# Nanobody recognition of a mixed greasy and charged face on a formaldehyde-activating enzyme

The target is the glutathione-dependent formaldehyde-activating enzyme from *Legionella israelensis*, possibly a single domain of it. The chemical problem is a mixed surface: nonpolar and aromatic side chains lie close to lysines and acidic residues. A binder has to cover the greasy part with well-fitting side chains while giving the charged and polar groups acceptable partners. In this document, structures and binding effects alike are inferred by computation; none has been observed in an experiment.

Target sequence: MSSPIDGQCLCKKVQYKLHAEPKAVGCCYCKSCQIKSGSDHIVYLAFEHDAVTLEGEIKWYTSIGDSGLLKQHGFCPECGANLFAKPEHWSHLLIVYAGSLIDSSNYAPKTNLCVKDAPKWSCMNESLISFEGNPG

Starting nanobody, the first parent: QVQLVESGGGLVQAGGSLRLSCAASGFTSDINLMAWYRQAPGKEREWVAAIDVLIDLTKYADSVKGRFTISRDNAKNTVYLQMNSLKPEDTAVYYCYVATTNDYWGQGTQVTVSA

Predicted starting complex, target first:
Amino acid sequence: MSSPIDGQCLCKKVQYKLHAEPKAVGCCYCKSCQIKSGSDHIVYLAFEHDAVTLEGEIKWYTSIGDSGLLKQHGFCPECGANLFAKPEHWSHLLIVYAGSLIDSSNYAPKTNLCVKDAPKWSCMNESLISFEGNPG
Amino acid sequence: QVQLVESGGGLVQAGGSLRLSCAASGFTSDINLMAWYRQAPGKEREWVAAIDVLIDLTKYADSVKGRFTISRDNAKNTVYLQMNSLKPEDTAVYYCYVATTNDYWGQGTQVTVSA
């Protein structure tokens, strides 16, 4: 019996299944994540690539950071949902954005990253340990 | 079964040093965060030092910056807290904390710094 899908974009044309626990769950407040979400942060889950089966048409945008490292941003070209990232410094990982999970009740962020970029209006969970940036 | 085993606590004179260890075993999920907390008598538990395993960055509470160093040994799944220039206000029970998809706490080890 096959597993149900674990996540999807808004229009449901991009879908994915998870086959392992994430290596990390956190909140990222970097400016890129703010722009991509239209919010103050994104809740991300970090997986090994082989822990996630992706289906559907995914479009990738590549950005270059100040350090010269690349990051690929995966989204649904039909509905625009931002779902994934592949940062160069973690080339073996696929980042999945928690808002695309059908059921996220078993996950909780453990850290806040890039808090130096958080806007003053942010309602950050201050009980989590906060890091100023991320690796780069 | 998940186990966190703390060691290295004890009595030390002000200005002295101690090294705390926390050996983590039995985890089936990857470790996200390793940290040390402390609780002095009559006070709330407070965060001391942390290392985010994914991003390999450390963070320290202001009260211990420059004196304490957190580190880890991936081969042994062990986190350390090197405590230098100890002060009487560092007296507390020190707790190891490990986060995976779940939260795990050690039993605590007493550190007492005499004047």

Residue numbers run sequentially along each chain, so the nanobody numbers do not follow an antibody numbering scheme.

On the target, the face includes strand residues K23, A24, V25, Y44, A46, L93, T111 and L113, with loop residues such as E21, P22, W90, K110 and F131 around them. The nanobody meets it with all three CDRs and framework residue W47. CDR2 supplies much of the nonpolar contact through binder residues L54, I55 and L57. Binder residues D30 and D103 form salt bridges with target K23 and K110, respectively.

## CDR2 at position 52 and CDR3 at position 99

The first candidate carries D52Y, in CDR2, and is predicted to bind far worse than the parent. In the parent, binder D52 hydrogen-bonds to target T111 and touches target F131. With tyrosine the model finds no reliable placement, so Y52 cannot be assigned contacts. A plausible reason is size: the bulky ring may not fit where the smaller aspartate does. The parent is unchanged.

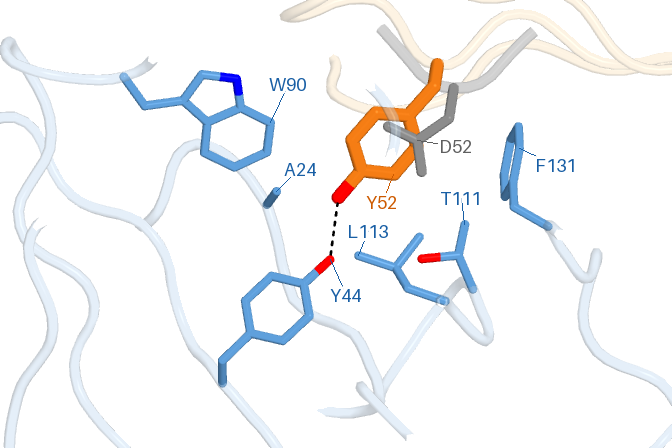
Close-up of D52Y, with the old side chain in gray, the new one in orange and target residues, including T111, L113 and F131, in blue. Here and below, any dashes link polar atoms that lie close in one sampled model; some don't hold up in repeat predictions, and the text doesn't count them.

In the next candidate the mutation is A99Q, in CDR3, and the modelled interface deteriorates severely. Binder A99 is a small residue resting against target K110. Glutamine is longer and polar, and its complex is not predicted with confidence. The likely difficulty is fitting the extra length into a space that alanine fills comfortably. The parent stays in place.

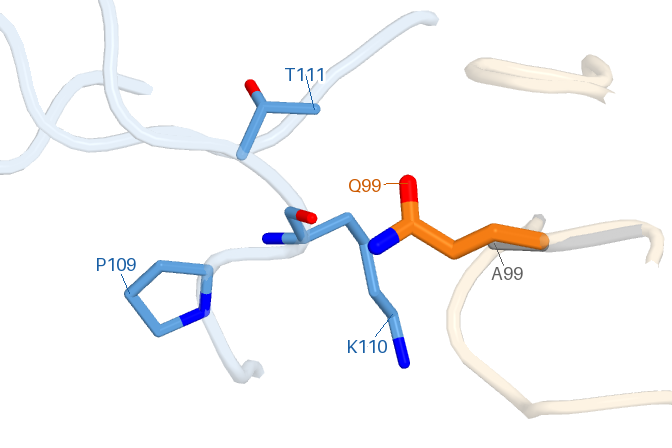
Close-up of A99Q, laid onto the earlier design's pose, beside target residues P109, K110 and T111.

## The charged pairs at positions 30 and 103

D30V and D103E come together in this candidate, which is less likely to bind, by the model. Binder D30, in CDR1, pairs with target K23, and binder D103, in CDR3, pairs with target K110. Valine removes the negative charge at position 30, whereas glutamate keeps the charge at 103 but lengthens the side chain. Losing the K23 salt bridge may contribute, but the pose is too uncertain to show what replaces either contact, and the two mutations cannot be separated. Neither is carried forward.

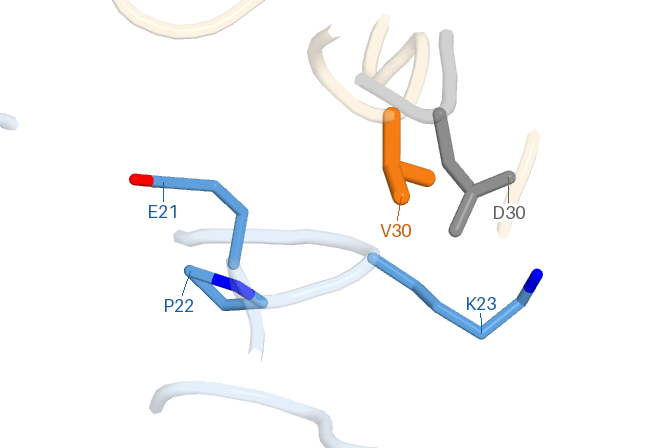
Close-up of D30V near target residues E21, P22 and K23.

## The E21 edge: positions 29 and 101

This candidate combines S29G in CDR1 with T101I in CDR3, and the modelled interface improves. Binder S29 makes only marginal contact with target E21, and G29 makes no lasting contact at all. Binder T101 sits against target E21 and P22; I101 keeps E21, exchanges P22 for Y107, and its backbone hydrogen-bonds to K110. The larger nonpolar side chain may suit this edge better than threonine, although the pair was not tested apart. Both mutations enter the new parent.

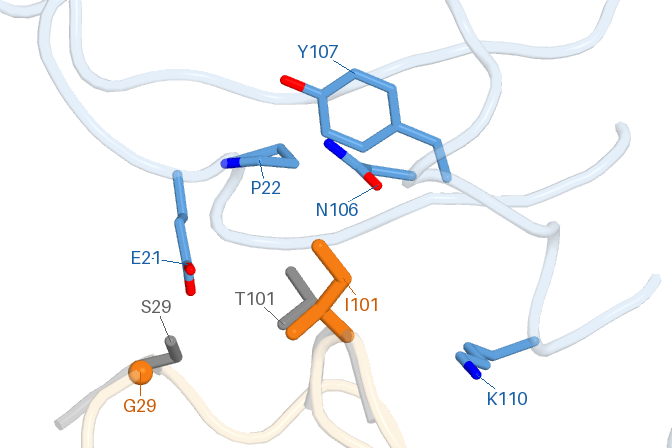
Close-up of T101I and S29G near target residues E21, P22, Y107 and K110.

## Return to the centre of CDR2

D52F, on the new parent, is predicted to impair binding. This time the pose can be read. Binder F52 reaches target A24, T111, L113 and F131, so it touches more nonpolar surface than D52 did, but the hydrogen bond to T111 is gone. Neighbouring binder residues also shift: L54 gains K23 and L93 but loses its backbone hydrogen bond to W90, and I55 loses L113. The added greasy contact apparently does not repay the lost polar contact and this rearrangement. The parent keeps D52.

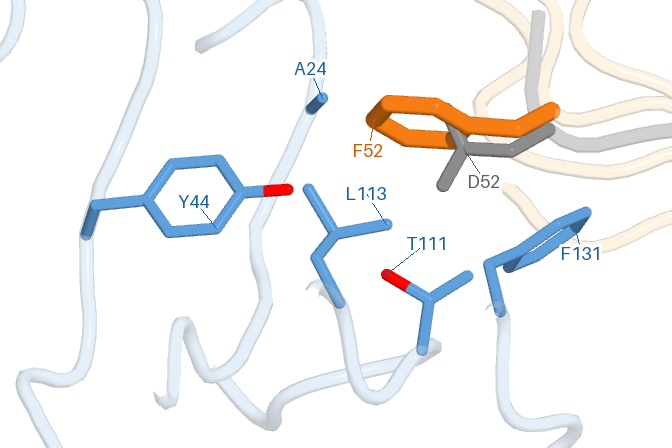
Close-up of D52F among target residues A24, Y44, T111, L113 and F131.

## Position 99 with a nonpolar side chain

A99M makes the candidate far less likely to bind, by the model. In the parent, binder A99 again touches target K110. Methionine is nonpolar like alanine but much longer, and no dependable arrangement emerges for it. Since glutamine fares just as badly here, excess size is a more economical explanation than polarity. Alanine remains in the parent.

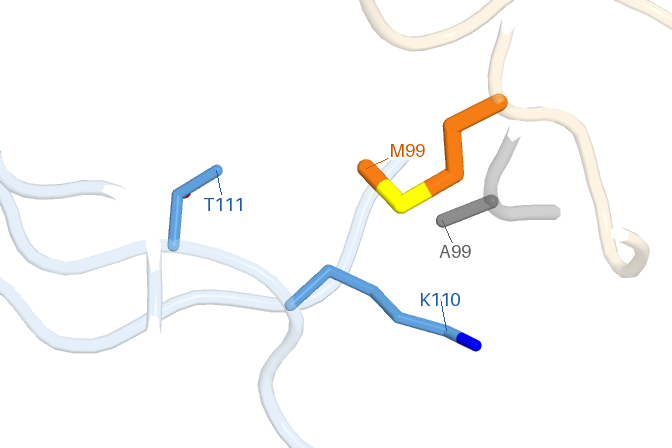
Close-up of A99M near target residues K110 and T111.

## The nonpolar pocket under position 54

L54V, in CDR2, causes a large predicted loss of binding. Binder L54 lies against target A24, Y44 and A46, and its backbone hydrogen-bonds to W90. V54 touches only K23 and A24, and that backbone bond disappears. Binder L57 picks up N134 and P135, while D52 loses its hydrogen bond to T111. Valine is shorter than leucine and probably leaves the area around Y44 and A46 poorly filled. The parent retains L54.

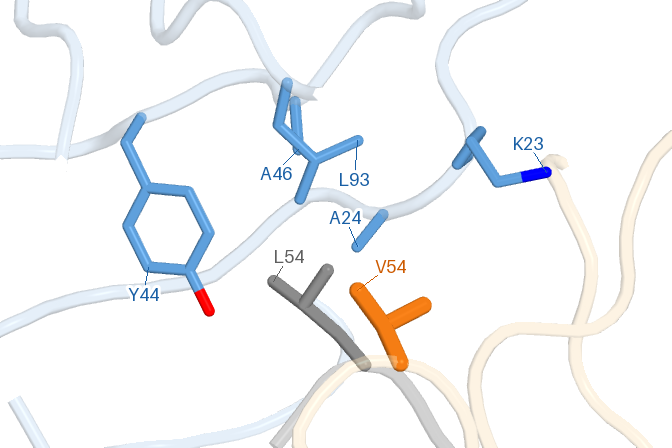
Close-up of L54V over target residues K23, A24, Y44, A46 and L93.

## The side chain at position 101

I101L leaves the predicted binding about where it was. Binder I101 contacts target E21 and Y107, with a backbone hydrogen bond to K110. L101 preserves all of this and adds P22. The two side chains are similar in size and both nonpolar, which fits the near-equal outcome. With no clear gain, the parent keeps isoleucine.

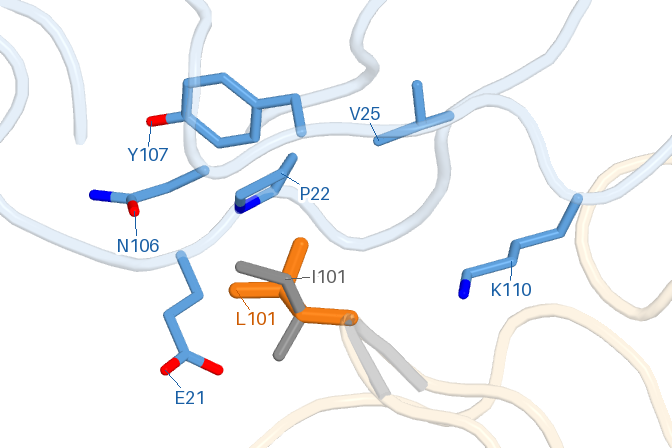
Close-up of I101L near target residues E21, P22, Y107 and K110.

## CDR1 at position 32

N32H, in CDR1, is predicted to bind far better than the parent. Binder N32 touches target A24 and K110, and its side chain hydrogen-bonds to the backbone of V25. H32 retains those contacts, including the hydrogen bond, and also packs against V25. Elsewhere, binder L33 loses its contact with F131. Histidine's larger aromatic ring probably covers more of this surface while remaining polar enough to keep the hydrogen bond. H32 joins the parent.

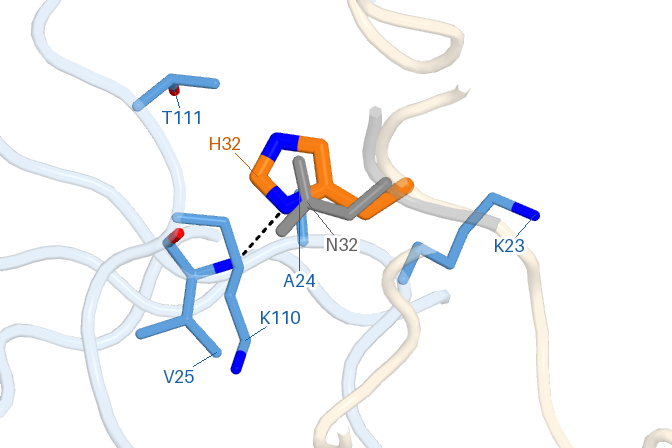
Close-up of N32H near target residues K23, A24, V25, K110 and T111.

## Polar replacement at position 30

With D30N, the modelled interface is essentially unchanged in quality. Binder D30 contacts target K23 and forms a salt bridge with it. N30 gives up the charge but still touches K23, adds P22, and its side chain hydrogen-bonds to the backbone of E21 and P22. Binder L54 loses its backbone hydrogen bond to W90. The new polar contacts may offset the missing salt bridge. The parent still has D30.

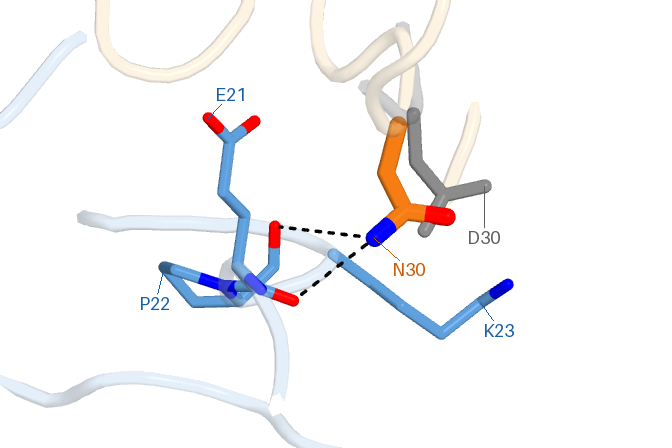
Close-up of D30N beside target residues E21, P22 and K23.

## Paired mutations across CDR2 and CDR3

This candidate carries D52L and L54N, and it is predicted to bind far worse. In the parent, binder D52 hydrogen-bonds to target T111 and packs against F131; L54 covers A24 and A46 and has a backbone hydrogen bond to W90. The mutations put a nonpolar side chain at the polar position and a polar one at the nonpolar position. That swap is a reasonable suspect, but the uncertain pose gives no replacement contacts and the shares of the two cannot be assigned. Both are dropped.

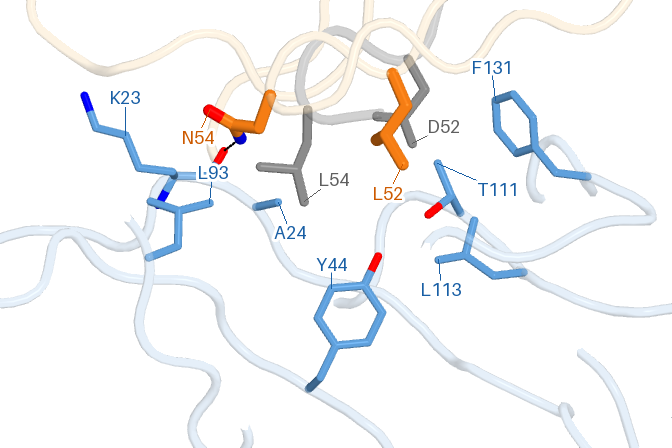
Close-up of L54N and D52L among target residues A24, Y44, L93, T111 and F131.

I55F in CDR2 and I101H in CDR3 come next, together, and the model sees no meaningful change. Binder I55 contacts target W90, L113 and P135; F55 keeps W90 and L113 but trades P135 for Y44. H101 reproduces the contacts of I101 with E21 and P22, along with the backbone hydrogen bond to K110. Around them, L33 gains F131 and L54 gains L93, but L54 loses A24 and A46, and K59 loses a hydrogen bond to the backbone of S130. These gains and losses may roughly cancel. The parent is retained.

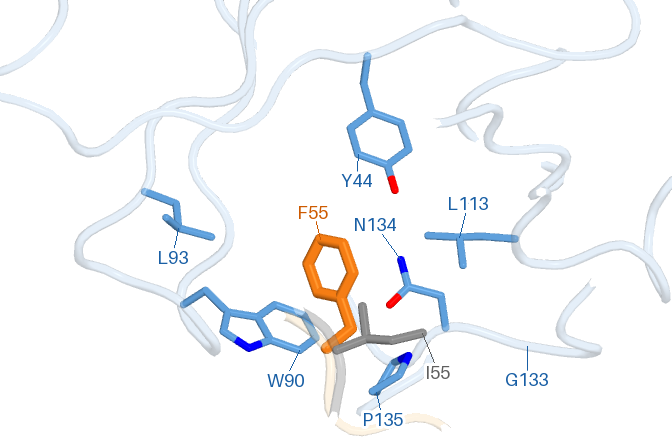
Close-up of I55F near target residues Y44, W90, L93, L113 and P135.

## More charge and bulk in the CDRs

D30E and A99D are combined here, and the modelled interface deteriorates sharply. Binder D30 has its salt bridge with target K23, and A99 sits against K110. Glutamate preserves the charge at 30, while aspartate places a new negative charge near a lysine. That apparent match does not rescue the candidate; the additional size at 99 may matter more, but no trustworthy pose is available and the mutations are not isolated. The parent keeps both original residues.

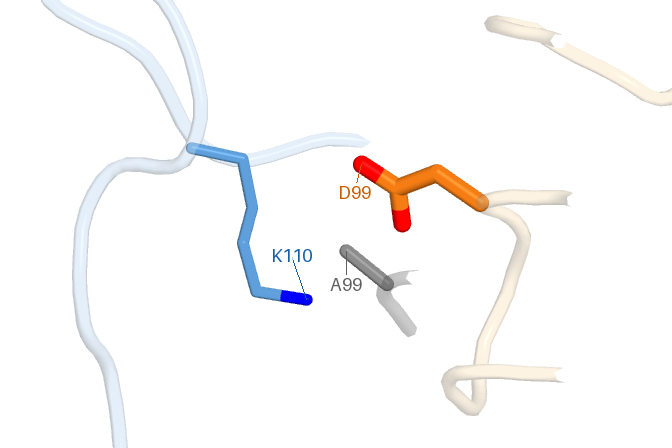
Close-up of A99D beside target residue K110.

L33R and L54I, together in one candidate, are predicted to impair binding badly. Binder L33, in CDR1, packs against target T111, while L54 covers A24 and A46 and hydrogen-bonds through its backbone to W90. Arginine brings a long, positively charged side chain to a nonpolar position, whereas isoleucine keeps position 54 nonpolar but changes its shape. The charge at 33 is a likely burden, though the pair leaves its separate effect unknown and the model does not resolve the new contacts. Neither mutation is kept.

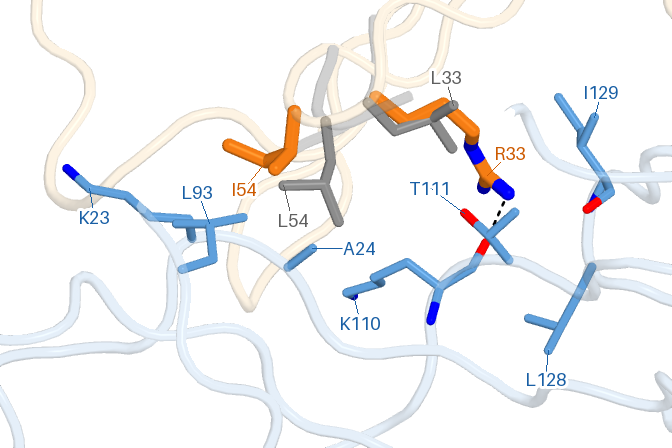
Close-up of L54I and L33R near target residues K23, A24, L93, K110 and T111.

## The CDR1 tip: positions 30 and 29

D30P is predicted to improve binding. Binder D30 touches target K23 and forms a salt bridge with it; P30 keeps the touch but has no charge with which to make the bridge. The contacts alone do not explain the gain, though they suggest that the salt bridge is not essential here. P30 becomes part of the parent.

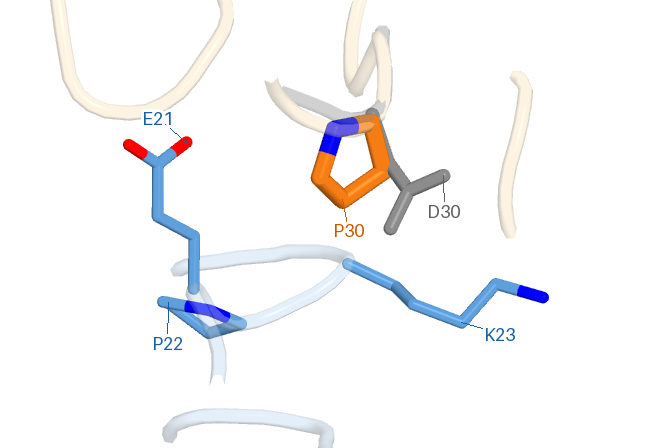
Close-up of D30P beside target residues E21, P22 and K23.

G29S, next to that proline, is predicted to bind about as well as the parent. Binder G29 makes only slight contact with target E21, whereas S29 forms a hydrogen bond to it. This added bond brings no visible benefit, perhaps because the position lies at the margin of the contact. Glycine stays.

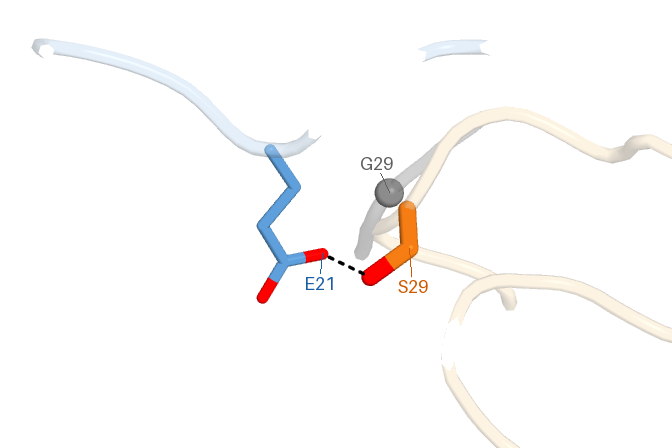
Close-up of G29S beside target residue E21.

## The resulting interface

The best design is therefore the parent with S29G, D30P, N32H and T101I, and it is predicted to bind far better than the starting nanobody.

Final nanobody: QVQLVESGGGLVQAGGSLRLSCAASGFTGPIHLMAWYRQAPGKEREWVAAIDVLIDLTKYADSVKGRFTISRDNAKNTVYLQMNSLKPEDTAVYYCYVATINDYWGQGTQVTVSA

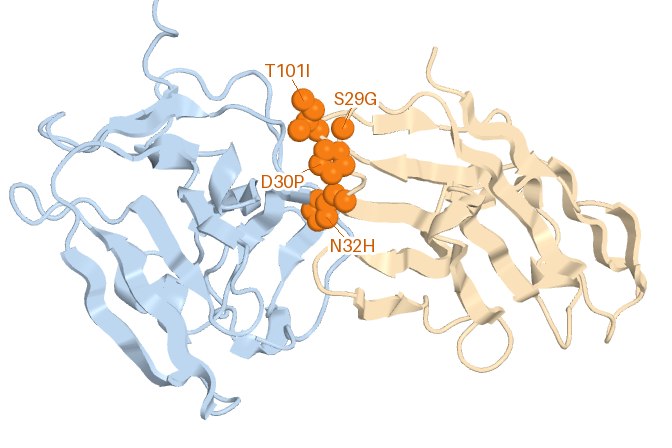
The whole final complex, with the target in pale blue, the binder in pale orange, and the side chains that differ from the start as orange spheres.

## What this target wants from a binder

The predictions favor a nonpolar CDR2 centre. Binder L54 should stay leucine over target K23, A24 and A46: valine alone is strongly disfavored, while isoleucine and asparagine appear only in failing pairs. Binder I55 covers W90, L113 and P135, and phenylalanine seems tolerable there, though tested only alongside I101H. Binder D52 is best left as aspartate. Both aromatic replacements lose, and leucine does so in a pair. Its hydrogen bond to T111 is absent from the final model, however, so that bond cannot be the whole explanation.

In CDR1, histidine at position 32 has the clearest support, combining an aromatic surface against A24, V25 and K110 with a hydrogen bond to the backbone of V25. Position 30 does not require a negative charge facing K23, since asparagine holds level and proline improves the prediction. Valine's poor showing there is tied to D103E. Leucine at 33 looks sensible against T111, but the case against arginine comes from a pair.

In CDR3, position 99 should remain small beside K110; every larger side chain tried fails, although aspartate was tested only with D30E. Position 101 appears more forgiving: isoleucine and leucine perform alike, and histidine is tolerated alongside I55F. Binder D103 keeps its salt bridge with K110 in the final model, and aspartate is the safer choice, though glutamate was never tested alone. The general advice is to fill the nonpolar surface with side chains of the right size, and not to assume that extra contacts, an extra hydrogen bond or an extra charge will improve the predicted binding.